Researcher: A phenylalanine on a helix of Profilin-P, from Physarum polycephalum, marks the site for this 63-residue minibinder.

The target sequence is SWQTYVDEQLVGTGQLDGAIIIGLDGNSWASKNLTLKAGEGQAIAALFKTPANVFASGITINGIKYMGIKGDSRSIYGKKGATGVATVITGQCILIGYYNEKQQPGNAALVVEKLADYLIENGY

The starting binder is QSIFEALRKYKPAQGLAAVVSALLDDPRYSEEEIKREVRRALREARGRYSKLAVAFLENFLKM

Backbone model:
């Protein structure tokens, strides 16, 4: 299930403190330890249509604005101090991972990217 | 000086974002030092940056 991916392949890795999977329409499919405020899922989906906008607007998750540090057709990353978010789009959904100051940003991003690869390989 | 030269090296927003991110992770520099040099770069070298790069730098200063 989508919740199993969040629980086991995202948060359960220890590399993310929270995670959400949203559909391309911005609606949440599954989440753990991370919440989107109204409109944020849709705004994230819209960023993937013009990803370079993240450098000007940032990316906002749970009311927290993260500085855009990567924005291309596949991935949008945000940073705020020692914390951050890695988001990756697939054919059907967007994976969102949050890492805290005790976690390594590169490892967090890799976890999200690897699950995205798996989903894409399986038609998602 | 070193921060200022790194900031001038990258003109597009993506490159500047990578530089600012790396500087924030560098224990040799405080966020305030980085912001000070960003302000200097905008004051002295604004014309070297794209509109999106300027927007990025200005947004960083507000955070």
């Amino acid at each position: 299930s989508w919740q199993t991916y969040v629980d086991e392949q995202l948060v359960g890795t220890g590399q993310l403190d929270g995670a959400i999977i949203i559909g391309l329409d911005g609606n949440s499919w599954a989440s753990k330890n991370l919440t989107l405020k109204a409109g944020e899922g849709q705004a994230i989906a819209a960023l993937f249509k013009t990803p370079a906008n993240v450098f000007a607007s940032g990316i906002t998750i749970n009311g927290i604005k993260y500085m855009g540090i990567k924005g291309d057709s596949r991935s949008i990353y945000g940073k705020k101090g020692a914390t951050g978010v890695a988001t990756v789009i697939t054919g059907q959904c967007i994976l969102i991972g949050y890492y805290n100051e005790k976690q390594q940003p590169g490892n967090a991003a890799l976890v999200v990217e690897k699950l995205a690869d798996y989903l894409i390989e399986n038609g998602y | 000086q070193s921060i200022f030269e790194a900031l001038r090296k990258y003109k597009p927003a993506q490159g500047l974002a990578a530089v600012v991110s790396a500087l924030l992770d560098d224990p040799r520099y405080s966020e305030e030092e980085i912001k000070r040099e960003v302000r200097r770069a905008l004051r002295e070298a604004r014309g070297r940056y794209s509109k999106l790069a300027v927007a990025f730098l200005e947004n960083f200063l507000k955070m």

Modeller: All structures and binding effects here are computed predictions, not experimental findings. Binder helices 2 and 4 cover that residue, target Phe55, along with Met67 and Ile69 on a target strand. Each variant edits the parent, meaning the best binder so far.

Researcher: Binder Met63, in the terminal loop, rests against target Tyr66 and Met67. Does Met63→Gln retain, exceed or fall short of the parent's binding?

Modeller: It is predicted to retain it, and the parent stays. Glutamine only grazes target Lys65, Tyr66, Met67 and Lys79. Binder Gln14 gains target Lys70, while binder Val20 loses target Met67. The methionine's packing seems dispensable.

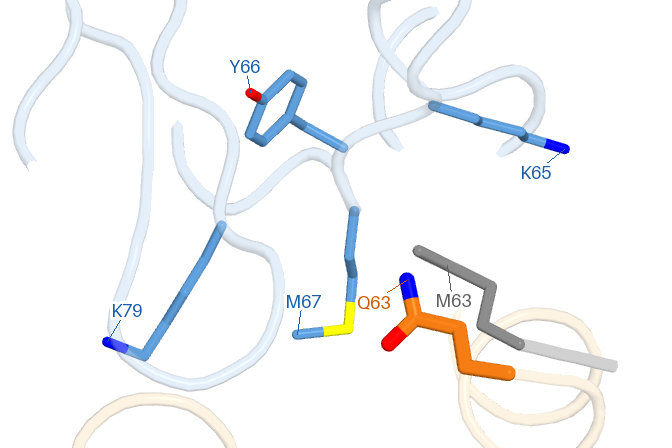
Met63→Gln, with the old side chain gray, the new one orange, and target Lys65, Tyr66, Met67 and Lys79 blue. These views use one predicted model apiece and draw its polar contacts as dashes; the discussion ignores those that don't recur across predictions.

Researcher: Binder Ala13, in helix 2, touches target Phe55. Is Ala13→Tyr enhancing, neutral or detrimental?

Modeller: Strongly detrimental to predicted affinity. No reliable pose emerges, perhaps because a rigid aromatic ring cannot fit where a methyl group meets the target.

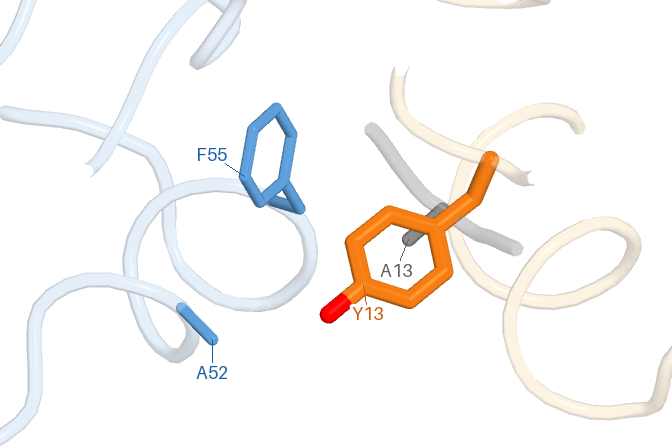
Ala13→Tyr beside target Ala52 and Phe55.

Researcher: Binder Arg48, in helix 3, has no stable target contact. Is Arg48→Tyr predicted to give the better binder?

Modeller: Yes, predicted slightly better, and it becomes the parent. Tyrosine makes no lasting contact either. Binder Met63 gains target Lys65, but any link is indirect.

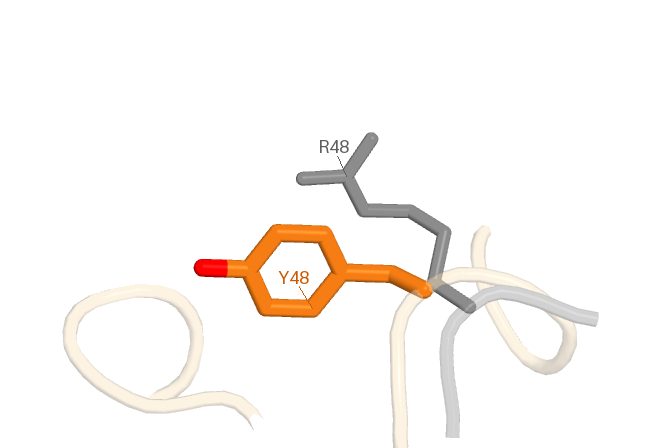
Arg48→Tyr, with no target residue near enough to draw.

Researcher: Binder Gln14, in helix 2, lies against target Phe55 and Lys70. Tell me what Gln14→Glu does to affinity.

Modeller: It leaves predicted affinity about unchanged, so the parent stays. Glutamate keeps target Phe55 but sits near the like charge of target Asp72. Binder Ala55 loses target Ala56, and binder Met63 loses target Lys65 and Tyr66, apparently at little cost.

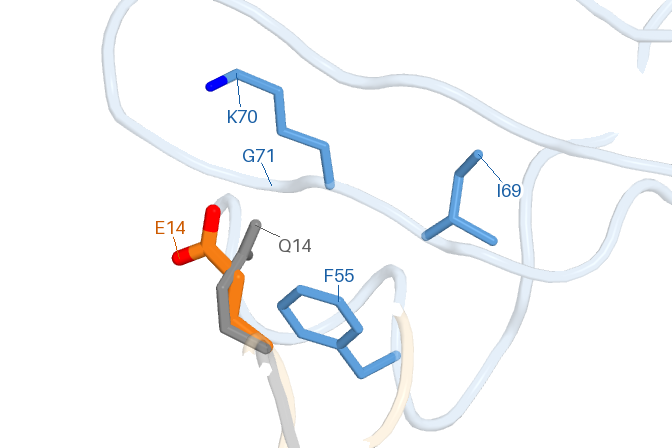
Gln14→Glu with target Phe55, Ile69, Lys70 and Gly71.

Researcher: Binder Asp25, in helix 2, forms a salt bridge with target Lys79. In binder helix 4, Leu52 touches target Ala52 and Phe55, and Asn59 hydrogen-bonds to target Lys65. Binder Met63 spans target Lys65 to Met67. Is combining Asp25→Ser, Leu52→Glu, Asn59→Glu and Met63→Gln a downgrade?

Modeller: Yes, a large predicted downgrade, with no dependable pose. Removing a salt bridge while charging a hydrophobic contact could explain it, though no edit is isolated.

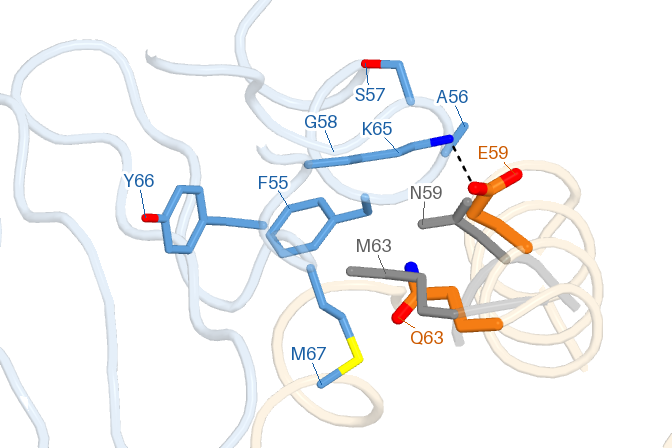
Asn59→Glu and Met63→Gln near target Phe55 to Gly58 and Lys65 to Met67.

Researcher: Binder Ser21, in helix 2, brushes target Ile69 and Lys79, and binder Ala13, Asn59 and Met63 have the contacts described. How does binding with Ala13→Leu, Ser21→Glu, Asn59→Ser and Met63→Gln compare with the parent's?

Modeller: It is predicted to fall far short, and the binder's placement is uncertain. Added bulk on helix 2 may interfere, but the four effects cannot be separated.

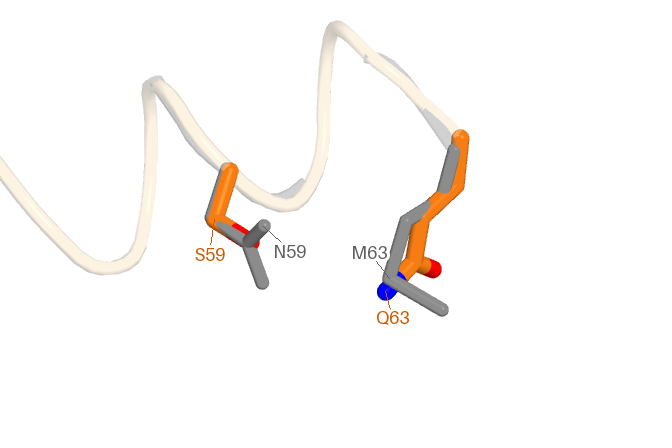
Met63→Gln and Asn59→Ser, with the old binder laid onto the new pose and no target residue near enough to draw.

Researcher: Binder Phe4, Ala45 and Lys51, in helices 1, 3 and 4, lack stable target contacts, while Asn59 bonds to target Lys65. Classify Phe4→Pro, Ala45→Asn, Lys51→Pro and Asn59→Ser together.

Modeller: Enhancing, by prediction, and this becomes the parent. Ser59 hydrogen-bonds to the backbone of target Ala56 instead, and the other three still make no lasting contact. The short hydroxyl side chain may suit that spot, or the prolines may favor helix starts, so the credit belongs to the set.

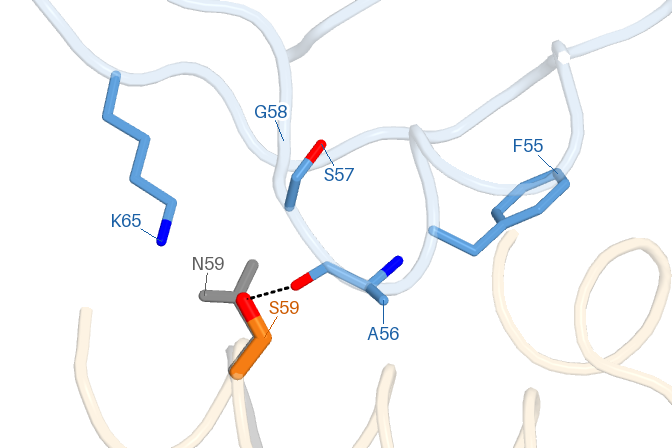
Asn59→Ser with target Phe55 to Gly58 and Lys65.

Researcher: Binder Phe56, in helix 4, presses against target Phe55 and Met67. Is the Phe56→Val variant predicted to bind better?

Modeller: No, predicted far worse, without a trustworthy pose. Valine is probably too short to bridge those hydrophobic side chains, and its branching is less suited to a helix.

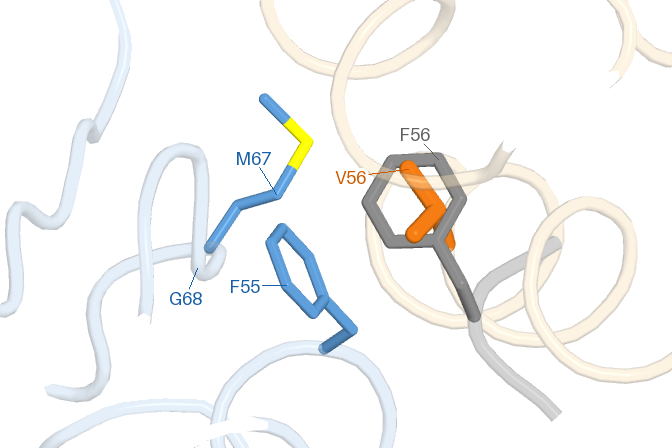
Phe56→Val beside target Phe55, Met67 and Gly68.

Researcher: Binder Ala13, Gln14 and Leu52 all meet target Phe55, while Leu23 in helix 2 has no stable target contact. What do Ala13→Leu, Gln14→Glu, Leu23→Ala and Leu52→Glu do to affinity?

Modeller: They lower predicted affinity. Leu13 and Glu14 still reach target Phe55, but Glu52 disengages and Ala23 makes no lasting contact. Binder Leu24 trades target Met67 for Gly81, binder Ser21 and Met63 gain target Ile69 and Lys80 respectively, and binder Ser59 loses its backbone bond. Leucine can apparently fit at position 13, though in a rearranged interface.

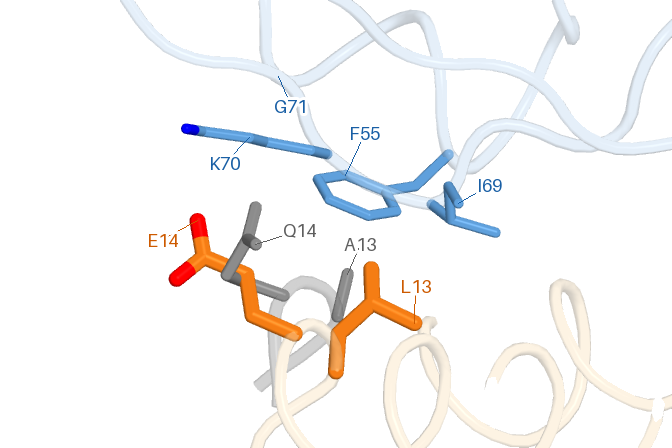
Gln14→Glu and Ala13→Leu with target Phe55, Ile69, Lys70 and Gly71.

Researcher: Binder Pro12, in a loop, has no regular target partner. Binder Ser21 touches target Lys79, and binder Ala13 and Leu52 touch target Phe55. Should Pro12→Asn, Ala13→Leu, Ser21→Glu and Leu52→Glu together count as a downgrade?

Modeller: Yes, a large one in the predictions, with no convincing pose. Disturbing two contacts with target Phe55 may contribute, although the other edits could matter too.

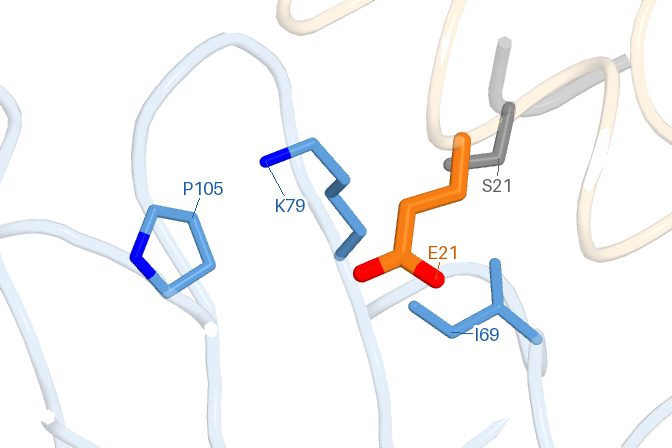
Ser21→Glu with target Ile69, Lys79 and Pro105.

Researcher: Take Leu52→Glu alone, where the binder meets target Ala52 and Phe55. Does it retain, exceed or fall short of the parent's binding?

Modeller: Its predicted binding falls short. Glutamate holds neither contact, and binder Met63 loses target Tyr66, although binder Gln14 gains a hydrogen bond to the backbone of target Ile69. This nonpolar patch probably offers a carboxylate nothing in exchange for shedding water.

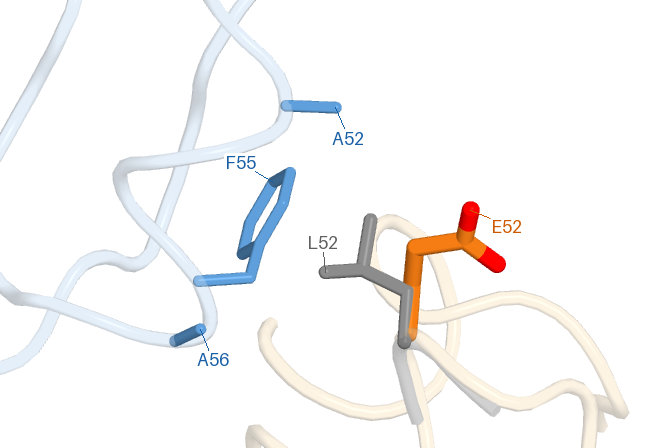
Leu52→Glu beside target Ala52, Phe55 and Ala56.

Researcher: Binder Tyr49, in a loop, has no persistent target contact. How would you classify Tyr49→Arg?

Modeller: Detrimental to computed affinity. Arginine has no such contact either, but binder Leu52 loses target Ala52. The tyrosine may help position helix 4.

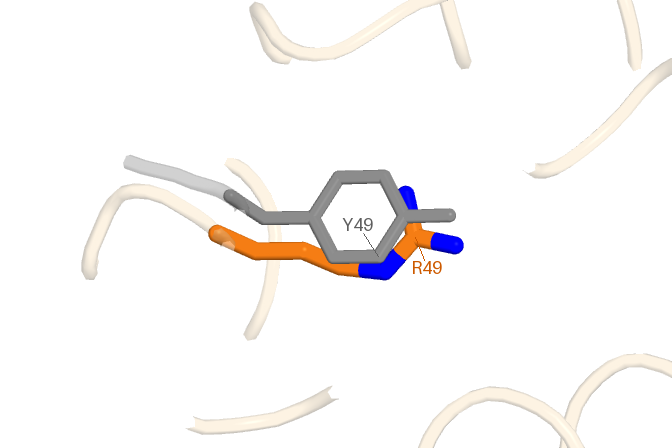
Tyr49→Arg, with no target residue close enough to show.

Researcher: Binder Ala17, in helix 2, nestles against target Phe55 and Ile69. Is Ala17→Gln predicted to give the better binder?

Modeller: No, predicted far worse, and it cannot be placed reliably. A longer, polar side chain likely lacks room against those hydrophobic residues.

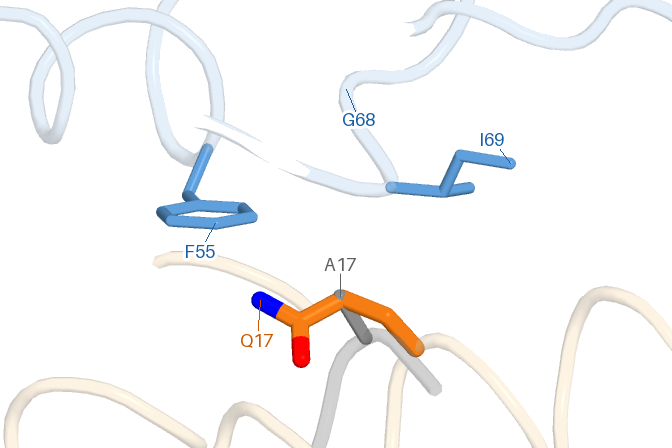
Ala17→Gln with target Phe55, Gly68 and Ile69.

Researcher: Binder Glu5, Ala22 and Gly47, in helices 1, 2 and 3, lack stable target contacts, while Ala13 touches target Phe55. Tell me what Glu5→Asp, Ala13→Leu, Ala22→Trp and Gly47→Glu do to affinity.

Modeller: They lower predicted affinity sharply, leaving the pose unresolved. Every variant carrying Leu13 fares worse, which suggests crowding, but that edit never appears alone.

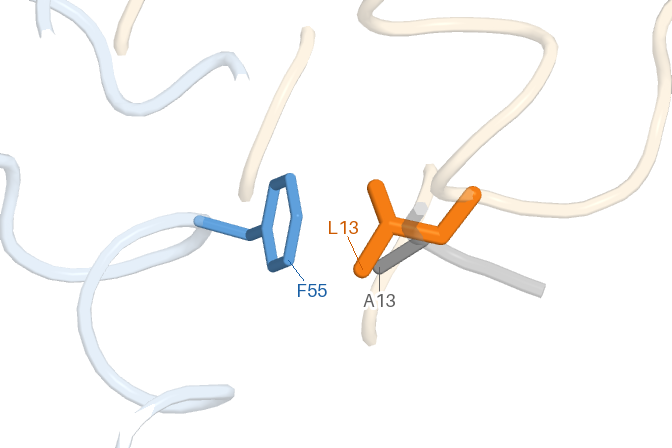
Ala13→Leu beside target Phe55.

Researcher: Binder Pro12 sits in the loop before helix 2, without a lasting target contact. Is Pro12→Asp a downgrade?

Modeller: No, a predicted upgrade, and it becomes the parent. Aspartate has no stable target partner either, so contacts do not explain the gain. Its negative charge might stabilize the amino end of helix 2.

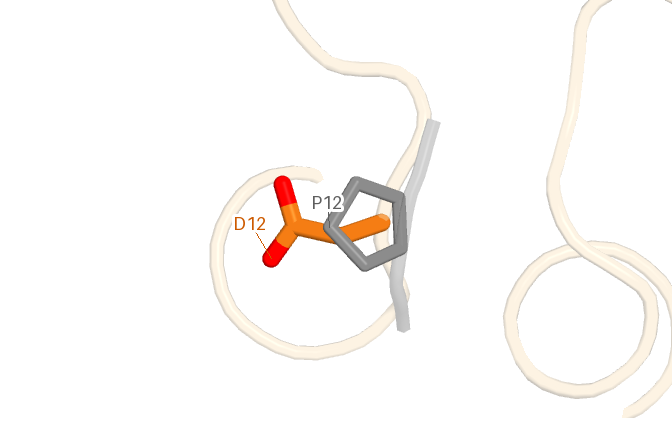
Pro12→Asp, with no target residue within drawing range.

Researcher: Which design is best overall?

Modeller: The one carrying Phe4→Pro, Pro12→Asp, Ala45→Asn, Arg48→Tyr, Lys51→Pro and Asn59→Ser. It is predicted to bind far better than the start, with a confidently modelled interface.

Its sequence is QSIPEALRKYKDAQGLAAVVSALLDDPRYSEEEIKREVRRALRENRGYYSPLAVAFLESFLKM

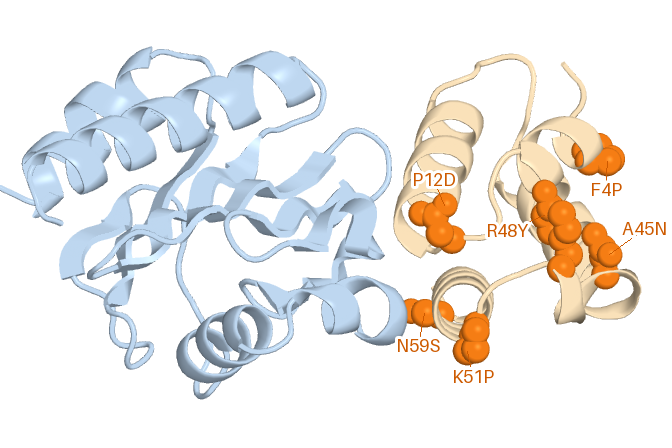
The final complex, with the target pale blue, the binder pale orange and side chains that differ from the start as orange spheres.

Researcher: What does this target want from a binder?

Modeller: The predictions favor close hydrophobic cover of target Phe55, Met67 and Ile69. On the binder, that means small alanines at 13 and 17, a large aromatic at 56 and a nonpolar leucine at 52. Binder Val20, Leu24 and Phe60 also cover target Met67, Asp25 pairs with target Lys79, and Ser59 bonds to the backbone of target Ala56, though none is tested alone. Binder positions 14 and 63 tolerate glutamate and glutamine respectively.

Away from the interface, the predictions favor binder Asp12, Tyr49 and, slightly, Tyr48. They argue against tyrosine at binder position 13, glutamine at 17, a negative charge at 52 and shrinking the ring at 56 to valine.